# Mutating a minibinder against septation protein SpoVG

The site on septation protein SpoVG, from an unclassified Candidatus Omnitrophota bacterium, poses a problem of mixed chemistry. Its strands and loops display aromatic and aliphatic side chains among charged ones, so a binder has to cover greasy surface while accommodating the polar groups beside it.

Target sequence, possibly a single domain of the protein: MTVKTLEITVKRIFKIENNDTLKAFVDIAVNDVLLVKGLRIVNGKNGLFVSMPQTLARDDKWYSSVYPLTKEAREEIQEIVLASYNAE

Starting minibinder, 92 residues: GLVPLYAFHDENDGENKLAIQVDGKKAEVITLDGLVGTMYEYKDDDTEINIITTKDKKTIDKLAKKLKKPGVKLKVESKKDKHTLTITQKAQ

A model of the two together, with the target as the first chain:
């Protein structure tokens, strides 16, 4: 049986003031069993979008190790996270 | 209370920064010179640990002072030019 969508719950929204590009950090729970900390709400060329968490590596570059594997998962995460951000 | 903490690269000025909020007060964004990294750990006994390593001793010492409260354990360690603040508290 293949699961096409995730149950995504927003646990925290941390809004950033006075930054034109980065608007918030968001922590989510996946199926109520996995916490993903530090999703970002970014103001891009075409409006707000959700970026995956990044951490600073030893080569002084920022990397993510969280990647939605399907378009459907990526779109669901963005829809739920942005809806929660806009409702606050 | 819980201390939300996030490290990020600010594309507007190219600086590495921390976003942090203490006890529901206004969130602060702090530039850290020589940020090495951050780590977050959640322990089985509901202990949360945030770790920040940077070359900016002055800012680490200032942050440790600001976070000094009952229920928040703080440890500052220095090794040559790198300074590590460990923030330990119970999760809610």
């Amino acid at each position: 049986m293949t699961v096409k969508t995730l149950e995504i719950t927003v646990k925290r929204i941390f809004k950033i003031e006075n930054n034109d590009t980065l608007k918030a950090f968001v922590d989510i729970a996946v199926n109520d069993v996995l916490l993903v900390k530090g999703l970002r709400i970014v103001n891009g060329k075409n409006g707000l979008f959700v970026s995956m968490p990044q951490t600073l590596a030893r080569d002084d570059k920022w990397y993510s190790s969280v990647y939605p594997l399907t378009k459907e998962a990526r779109e669901e995460i963005q829809e739920i996270v942005l809806a929660s951000y806009n409702a606050e | 209370g819980l201390v939300p903490l996030y490290a990020f690269h600010d594309e507007n000025d190219g600086e590495n920064k921390l976003a942090i909020q203490v006890d529901g007060k206004k969130a602060e964004v702090i530039t850290l010179d020589g940020l090495v990294g951050t780590m977050y750990e959640y322990k089985d006994d509901d202990t949360e640990i945030n770790i920040i390593t940077t070359k900016d001793k002055k800012t680490i010492d200032k942050l440790a002072k600001k976070l000094k409260k009952p229920g928040v354990k703080l440890k500052v360690e220095s090794k040559k030019d790198k300074h590590t603040l460990t923030i330990t508290q119970k999760a809610q």

All structures were computer models, and every effect on binding was predicted from them rather than measured.

In the starting model, binder P4, Y6, A19, Q21 and A27 gathered around target F14, and binder F8 lay against target L22 and F25. Binder A7, H9, N16 and L35 met target W62. A script chose the mutations, all in the binder, and each variant was built from and compared with the best design so far.

## N16S and V36F

The variant with N16S and V36F was predicted to bind more weakly than the starting design. Binder N16, on strand 2, had packed against target W62 and hydrogen-bonded to it, whereas serine made no lasting contact, perhaps being too short. Binder position 36 only grazed target L56 as either valine or phenylalanine.

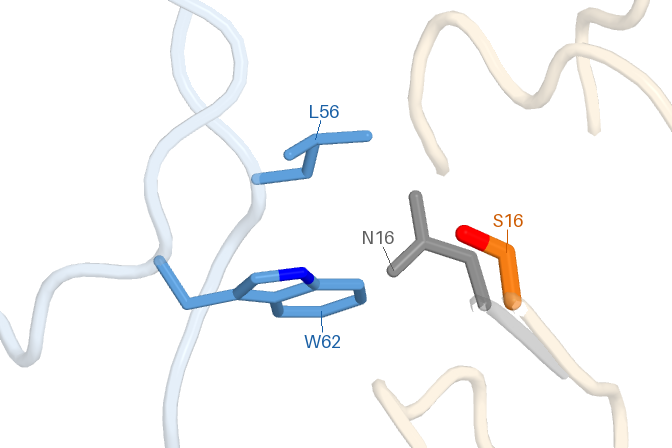
N16S is shown near target L56 and W62, with the old side chain gray, the new one orange and target residues blue. Throughout, dashed lines are the polar contacts of just the one model drawn; a bond that most other predictions lack is treated as absent in the text.

## P4G and A7Y

Predicted binding weakened with P4G and A7Y, both on strand 1. Proline had rested against target R12 and F14, which glycine, lacking a side chain, hardly reached. Binder Y7 packed against target L56 and W62, but binder L35 lost both, suggesting that the tyrosine displaced it. Binder K26 also gained contact with target E17.

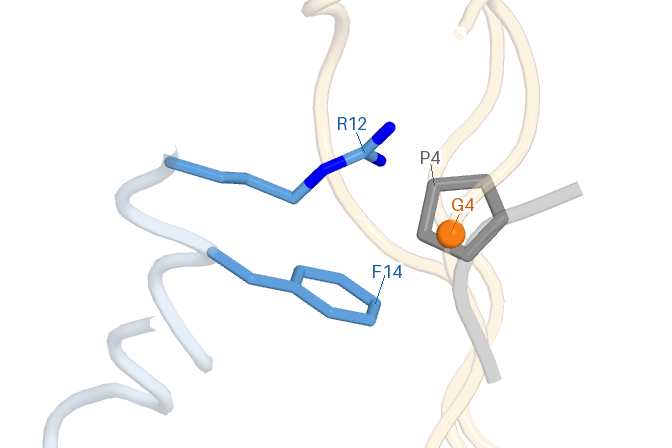
P4G is shown with target R12 and F14.

## V29I and L35Q

With V29I and L35Q, the binder was predicted to bind much more weakly. Binder V29 had lain against target I16, and binder L35, in a loop, against target L56 and W62. The variant could not be placed reliably, so its contacts were unknown. A polar amide may have been a poor substitute for leucine on that greasy patch.

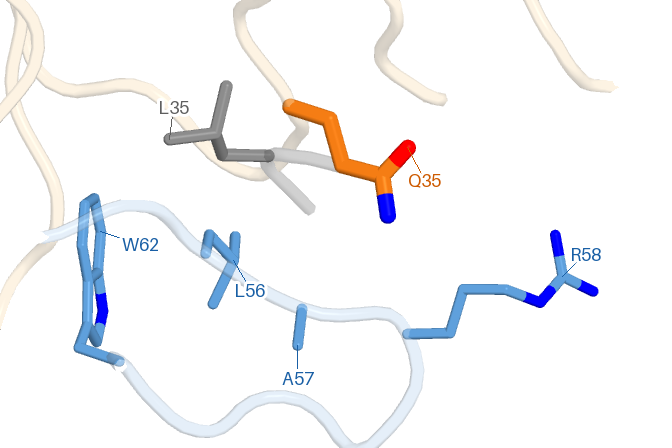
L35Q is shown with target L56, A57, R58 and W62, the variant overlaid on the earlier design's pose.

## F8W and S78K

F8W together with S78K gave weaker predicted binding. Tryptophan packed against target L22 and F25 as phenylalanine had, but binder D10 and N12 lost their hydrogen bonds to target N19. The larger ring may have nudged those neighbors out of position. Binder residue 78, on strand 6, had no stable contact before or after.

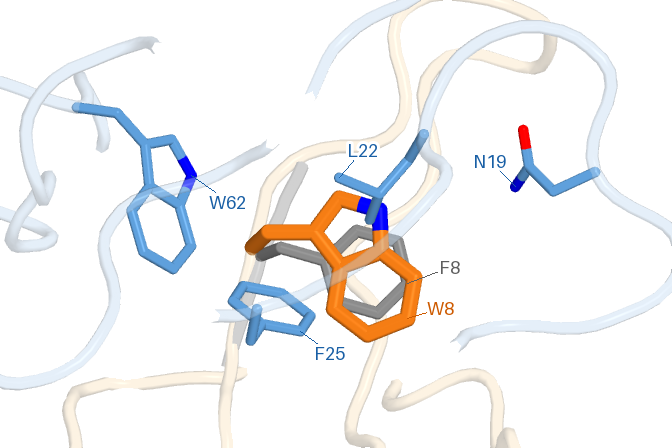
F8W is shown among target N19, L22, F25 and W62.

## A7G and L35F

The combination of A7G and L35F was predicted to bind more weakly. Alanine had packed against target W62, while glycine only brushed it and target R40. Phenylalanine gave up leucine's packing on target L56 and W62, merely skimming L56 and D60. Shape, as well as hydrophobicity, seemed to matter at binder position 35.

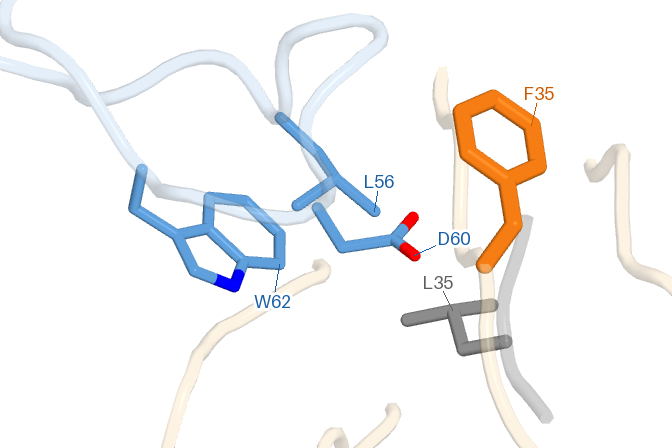
L35F is shown with target L56, D60 and W62.

## F8H and Y40F

Much weaker binding was predicted for F8H with Y40F, and no dependable model of the complex emerged. Histidine brought a smaller, more polar ring to the position facing target L22 and F25. Y40F removed the hydroxyl from a strand 4 residue that had lain against target K37. Either could have been responsible.

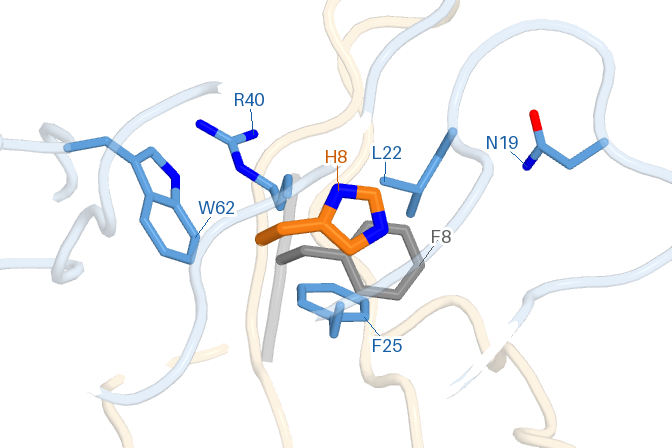
F8H is shown with target N19, L22, F25, R40 and W62.

## E11S and I20Y

The variant carrying E11S and I20Y was predicted to bind more tightly. Binder position 11, in a loop, only grazed target T21 before and after, and position 20, on strand 2, likewise stayed at the fringe of target F14. These contacts did not explain the gain. Both mutations were carried forward in the new best design so far.

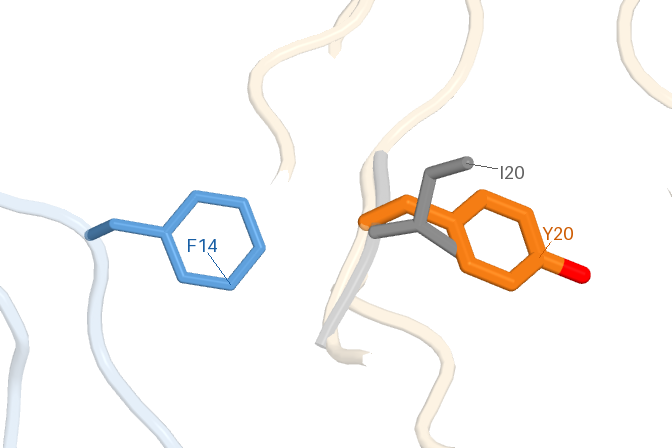
I20Y is shown beside target F14.

## H9R and Y40E

Predicted binding fell sharply with H9R and Y40E. Arginine, on strand 1, packed against target W62 as histidine had. Binder Y40 had covered target L35 and K37 in the best design so far, but glutamate touched only K37 and formed no salt bridge with it. Losing the aromatic ring was a plausible cost, though it was not tested alone.

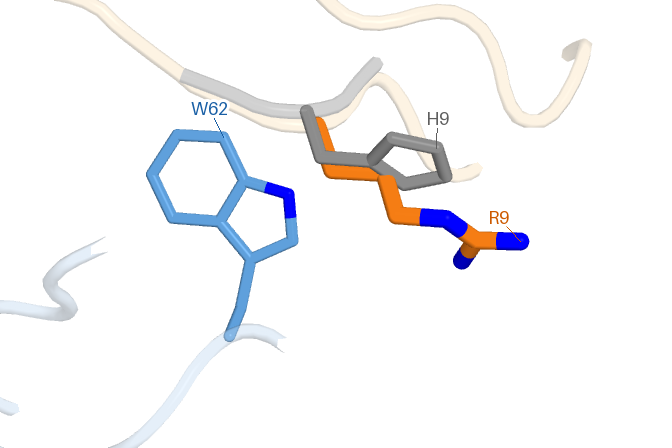
H9R is shown beside target W62.

## H9F and K26I

H9F paired with K26I was predicted to bind far more weakly. Phenylalanine preserved histidine's packing against target W62. Binder K26, in a loop, had formed a salt bridge with target E17 in the best design so far, and uncharged isoleucine made no lasting contact. The broken charge pair was the most visible loss and may have contributed.

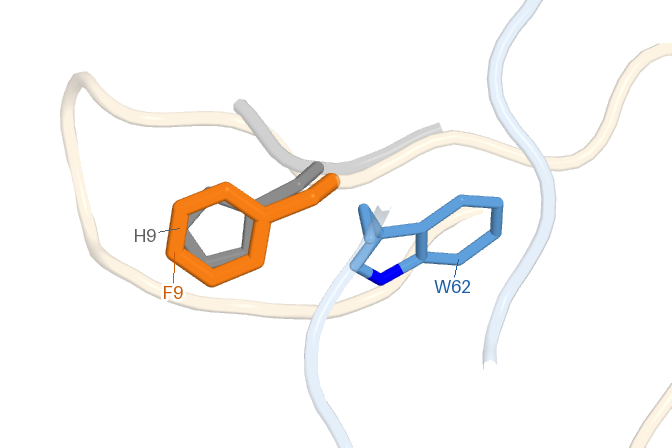
H9F is shown beside target W62.

## L5I and L35Q

For L5I with L35Q, the prediction was much weaker binding. Binder position 5, on strand 1, lost only a glancing contact with target K37. Glutamine left the target L56 and W62 patch that leucine had covered and just skimmed A57, R58 and D60. Both variants containing L35Q had thus fared badly, consistent with a need for nonpolar packing there.

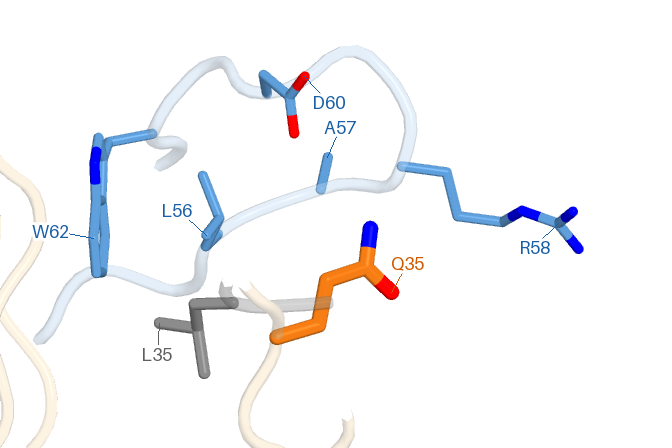
L35Q is shown with target L56, A57, R58, D60 and W62.

## A7L, Q21M and N50Y

Together, A7L, Q21M and N50Y were predicted to weaken binding greatly. Binder A7 only brushed target R40 and W62 in the best design so far. Leucine packed against W62, but binder L35 lost that contact, as it had with A7Y, again suggesting competition for space. Methionine kept glutamine's packing on target F14, and the new tyrosine on strand 5 grazed target K37, where asparagine had made no stable contact.

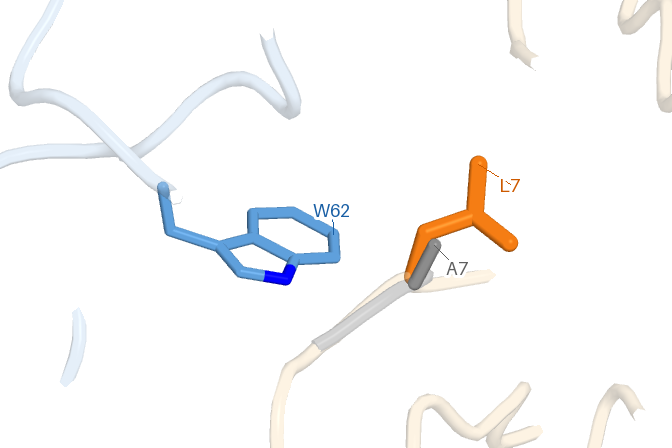
A7L is shown beside target W62.

## H9R, N16D and K68Q

Tighter binding was predicted for H9R, N16D and K68Q. Binder R9 kept histidine's packing against target W62 and added a salt bridge to target D60 and a hydrogen bond to its backbone. Binder D16 retained asparagine's packing and hydrogen bond with W62, although its negative charge sat close to D60. Binder loop position 68 remained without stable contacts.

Arginine had not engaged D60 when paired with Y40E, so its role appeared to depend on context. Here its positive charge may have eased the repulsion between the aspartates. All three mutations entered the best design so far.

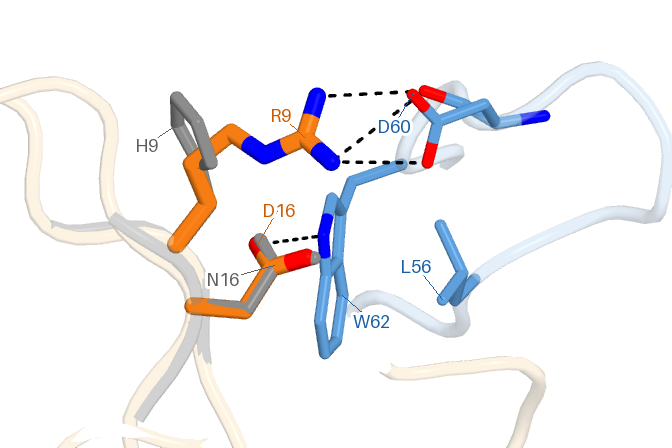
H9R and N16D are shown with target L56, D60 and W62.

## A19N, A27Y and Y42S

The variant with A19N, A27Y and Y42S was predicted to bind far more weakly, and its placement on the target was uncertain. The binder's alanines, on strands 2 and 3, had both packed against target F14, where larger side chains may not have fitted. Binder Y42 had no stable target contact, though replacing it could have disturbed the fold.

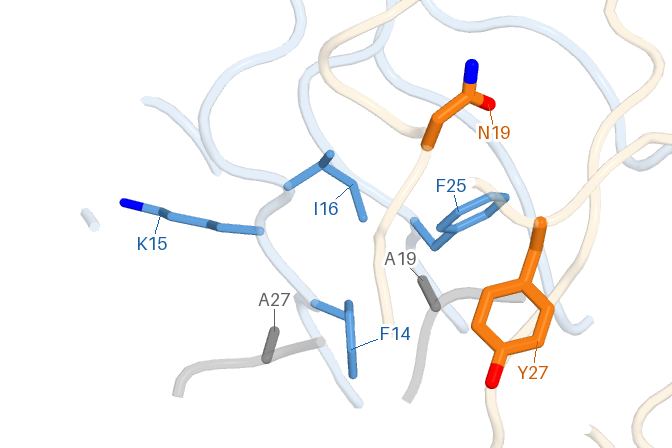
A19N and A27Y are shown with target F14, K15, I16 and F25, the variant overlaid on the earlier design's pose.

## P4I and V36Q

Predicted binding was essentially unchanged by P4I and V36Q. Isoleucine packed against target R12 and F14 as proline had, and binder position 36, on strand 4, still only grazed target L56. Neither mutation was kept from this variant.

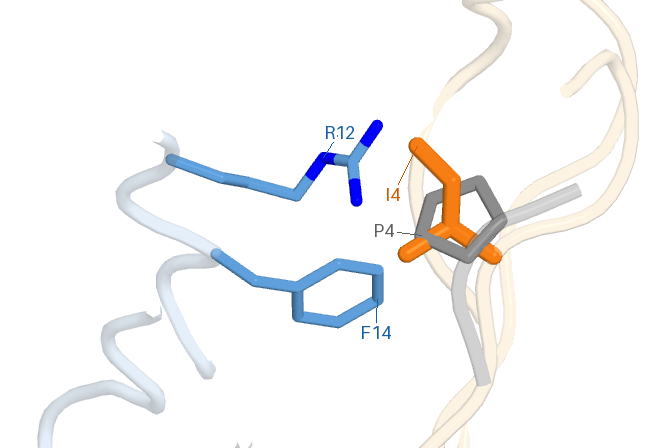
P4I is shown with target R12 and F14.

## P4I and D33K

Combined with D33K, P4I gave a variant predicted to bind more tightly. Isoleucine again took over proline's packing against target R12 and F14, and its branched side chain generally suits a strand. Binder loop position 33 made no stable contact with either charge. The contacts did not reveal why this pairing outperformed the previous one. Both mutations joined the best design so far.

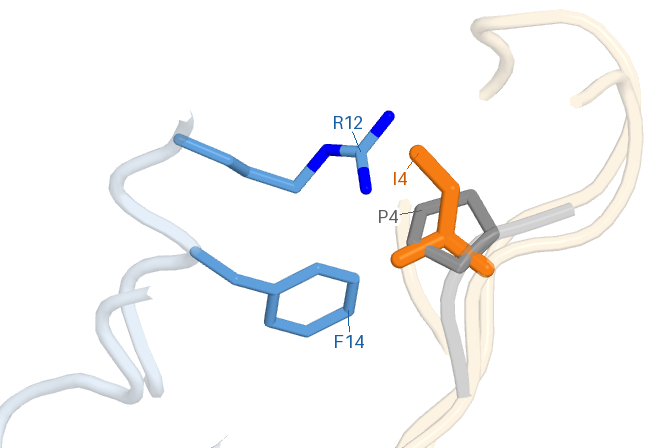
P4I is shown next to target R12 and F14.

## I4S and L35V

I4S with L35V was predicted to bind more weakly. Serine still touched target F14 but traded isoleucine's packing on target R12 for a hydrogen bond. The shorter valine kept leucine's contact with target L56 and lost W62. Binder N12 gained a hydrogen bond to target T21, but the added polar contacts apparently did not repay the lost packing.

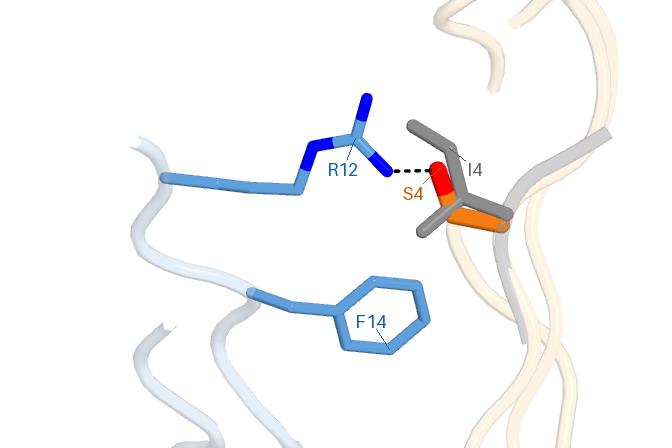
I4S is shown with target R12 and F14.

## I4L, F8I and A27M

Predicted binding dropped steeply with I4L, F8I and A27M, and the complex could not be modelled with confidence. The mutations reshaped the side chain facing target R12 and F14, removed the ring facing target L22 and F25, and enlarged an alanine against F14. All three replacements were hydrophobic, which suggested a problem of fit.

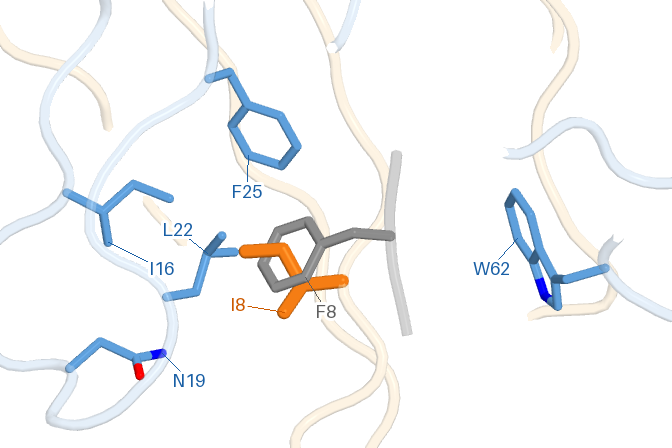
F8I is shown with target I16, N19, L22, F25 and W62.

## The resulting design

The best design overall carried P4I, H9R, E11S, N16D, I20Y, D33K and K68Q. It was predicted to bind much more tightly than the starting design, with a confidently modelled interface.

Final sequence: GLVILYAFRDSNDGEDKLAYQVDGKKAEVITLKGLVGTMYEYKDDDTEINIITTKDKKTIDKLAKKLQKPGVKLKVESKKDKHTLTITQKAQ

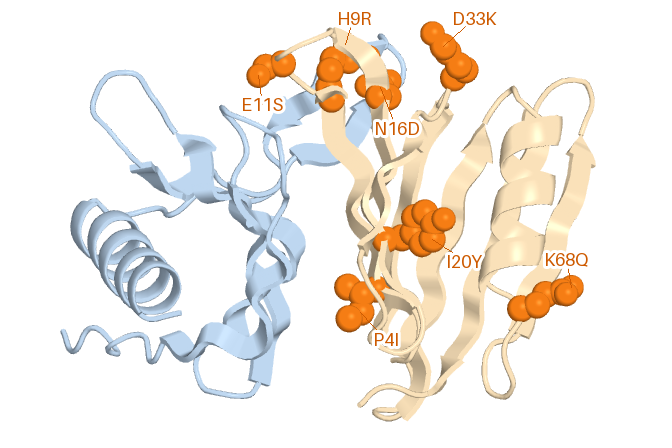
The whole final complex is shown with the target pale blue, the binder pale orange and side chains that differ from the start as orange spheres.

## What the predictions favored at this site

Because mutations always came in groups, these preferences were inferences. Around target F14, the predictions favored isoleucine or proline at binder position 4 and small alanines at 19 and 27, alongside Q21. Binder Y6, never mutated, packed against target F14, F25, D27 and G38 and hydrogen-bonded to D27. Phenylalanine was preferred at binder position 8, against target L22 and F25, with binder D10 and N12 hydrogen-bonding to target N19.

Around target W62, the favored arrangement was leucine at binder position 35, alanine at 7, and a side chain at 16 able to hydrogen-bond to the tryptophan. Arginine at 9, accompanied by aspartate at 16, also engaged target D60. Tyrosine was favored at binder position 40, against target K37, as was lysine at 26, near target E17.

The changes to avoid, by these predictions, were glycine or serine at binder position 4, bulk at 7, 19 or 27, and the tested replacements of binder F8, L35 and Y40. New contacts generally did not compensate when established packing was lost.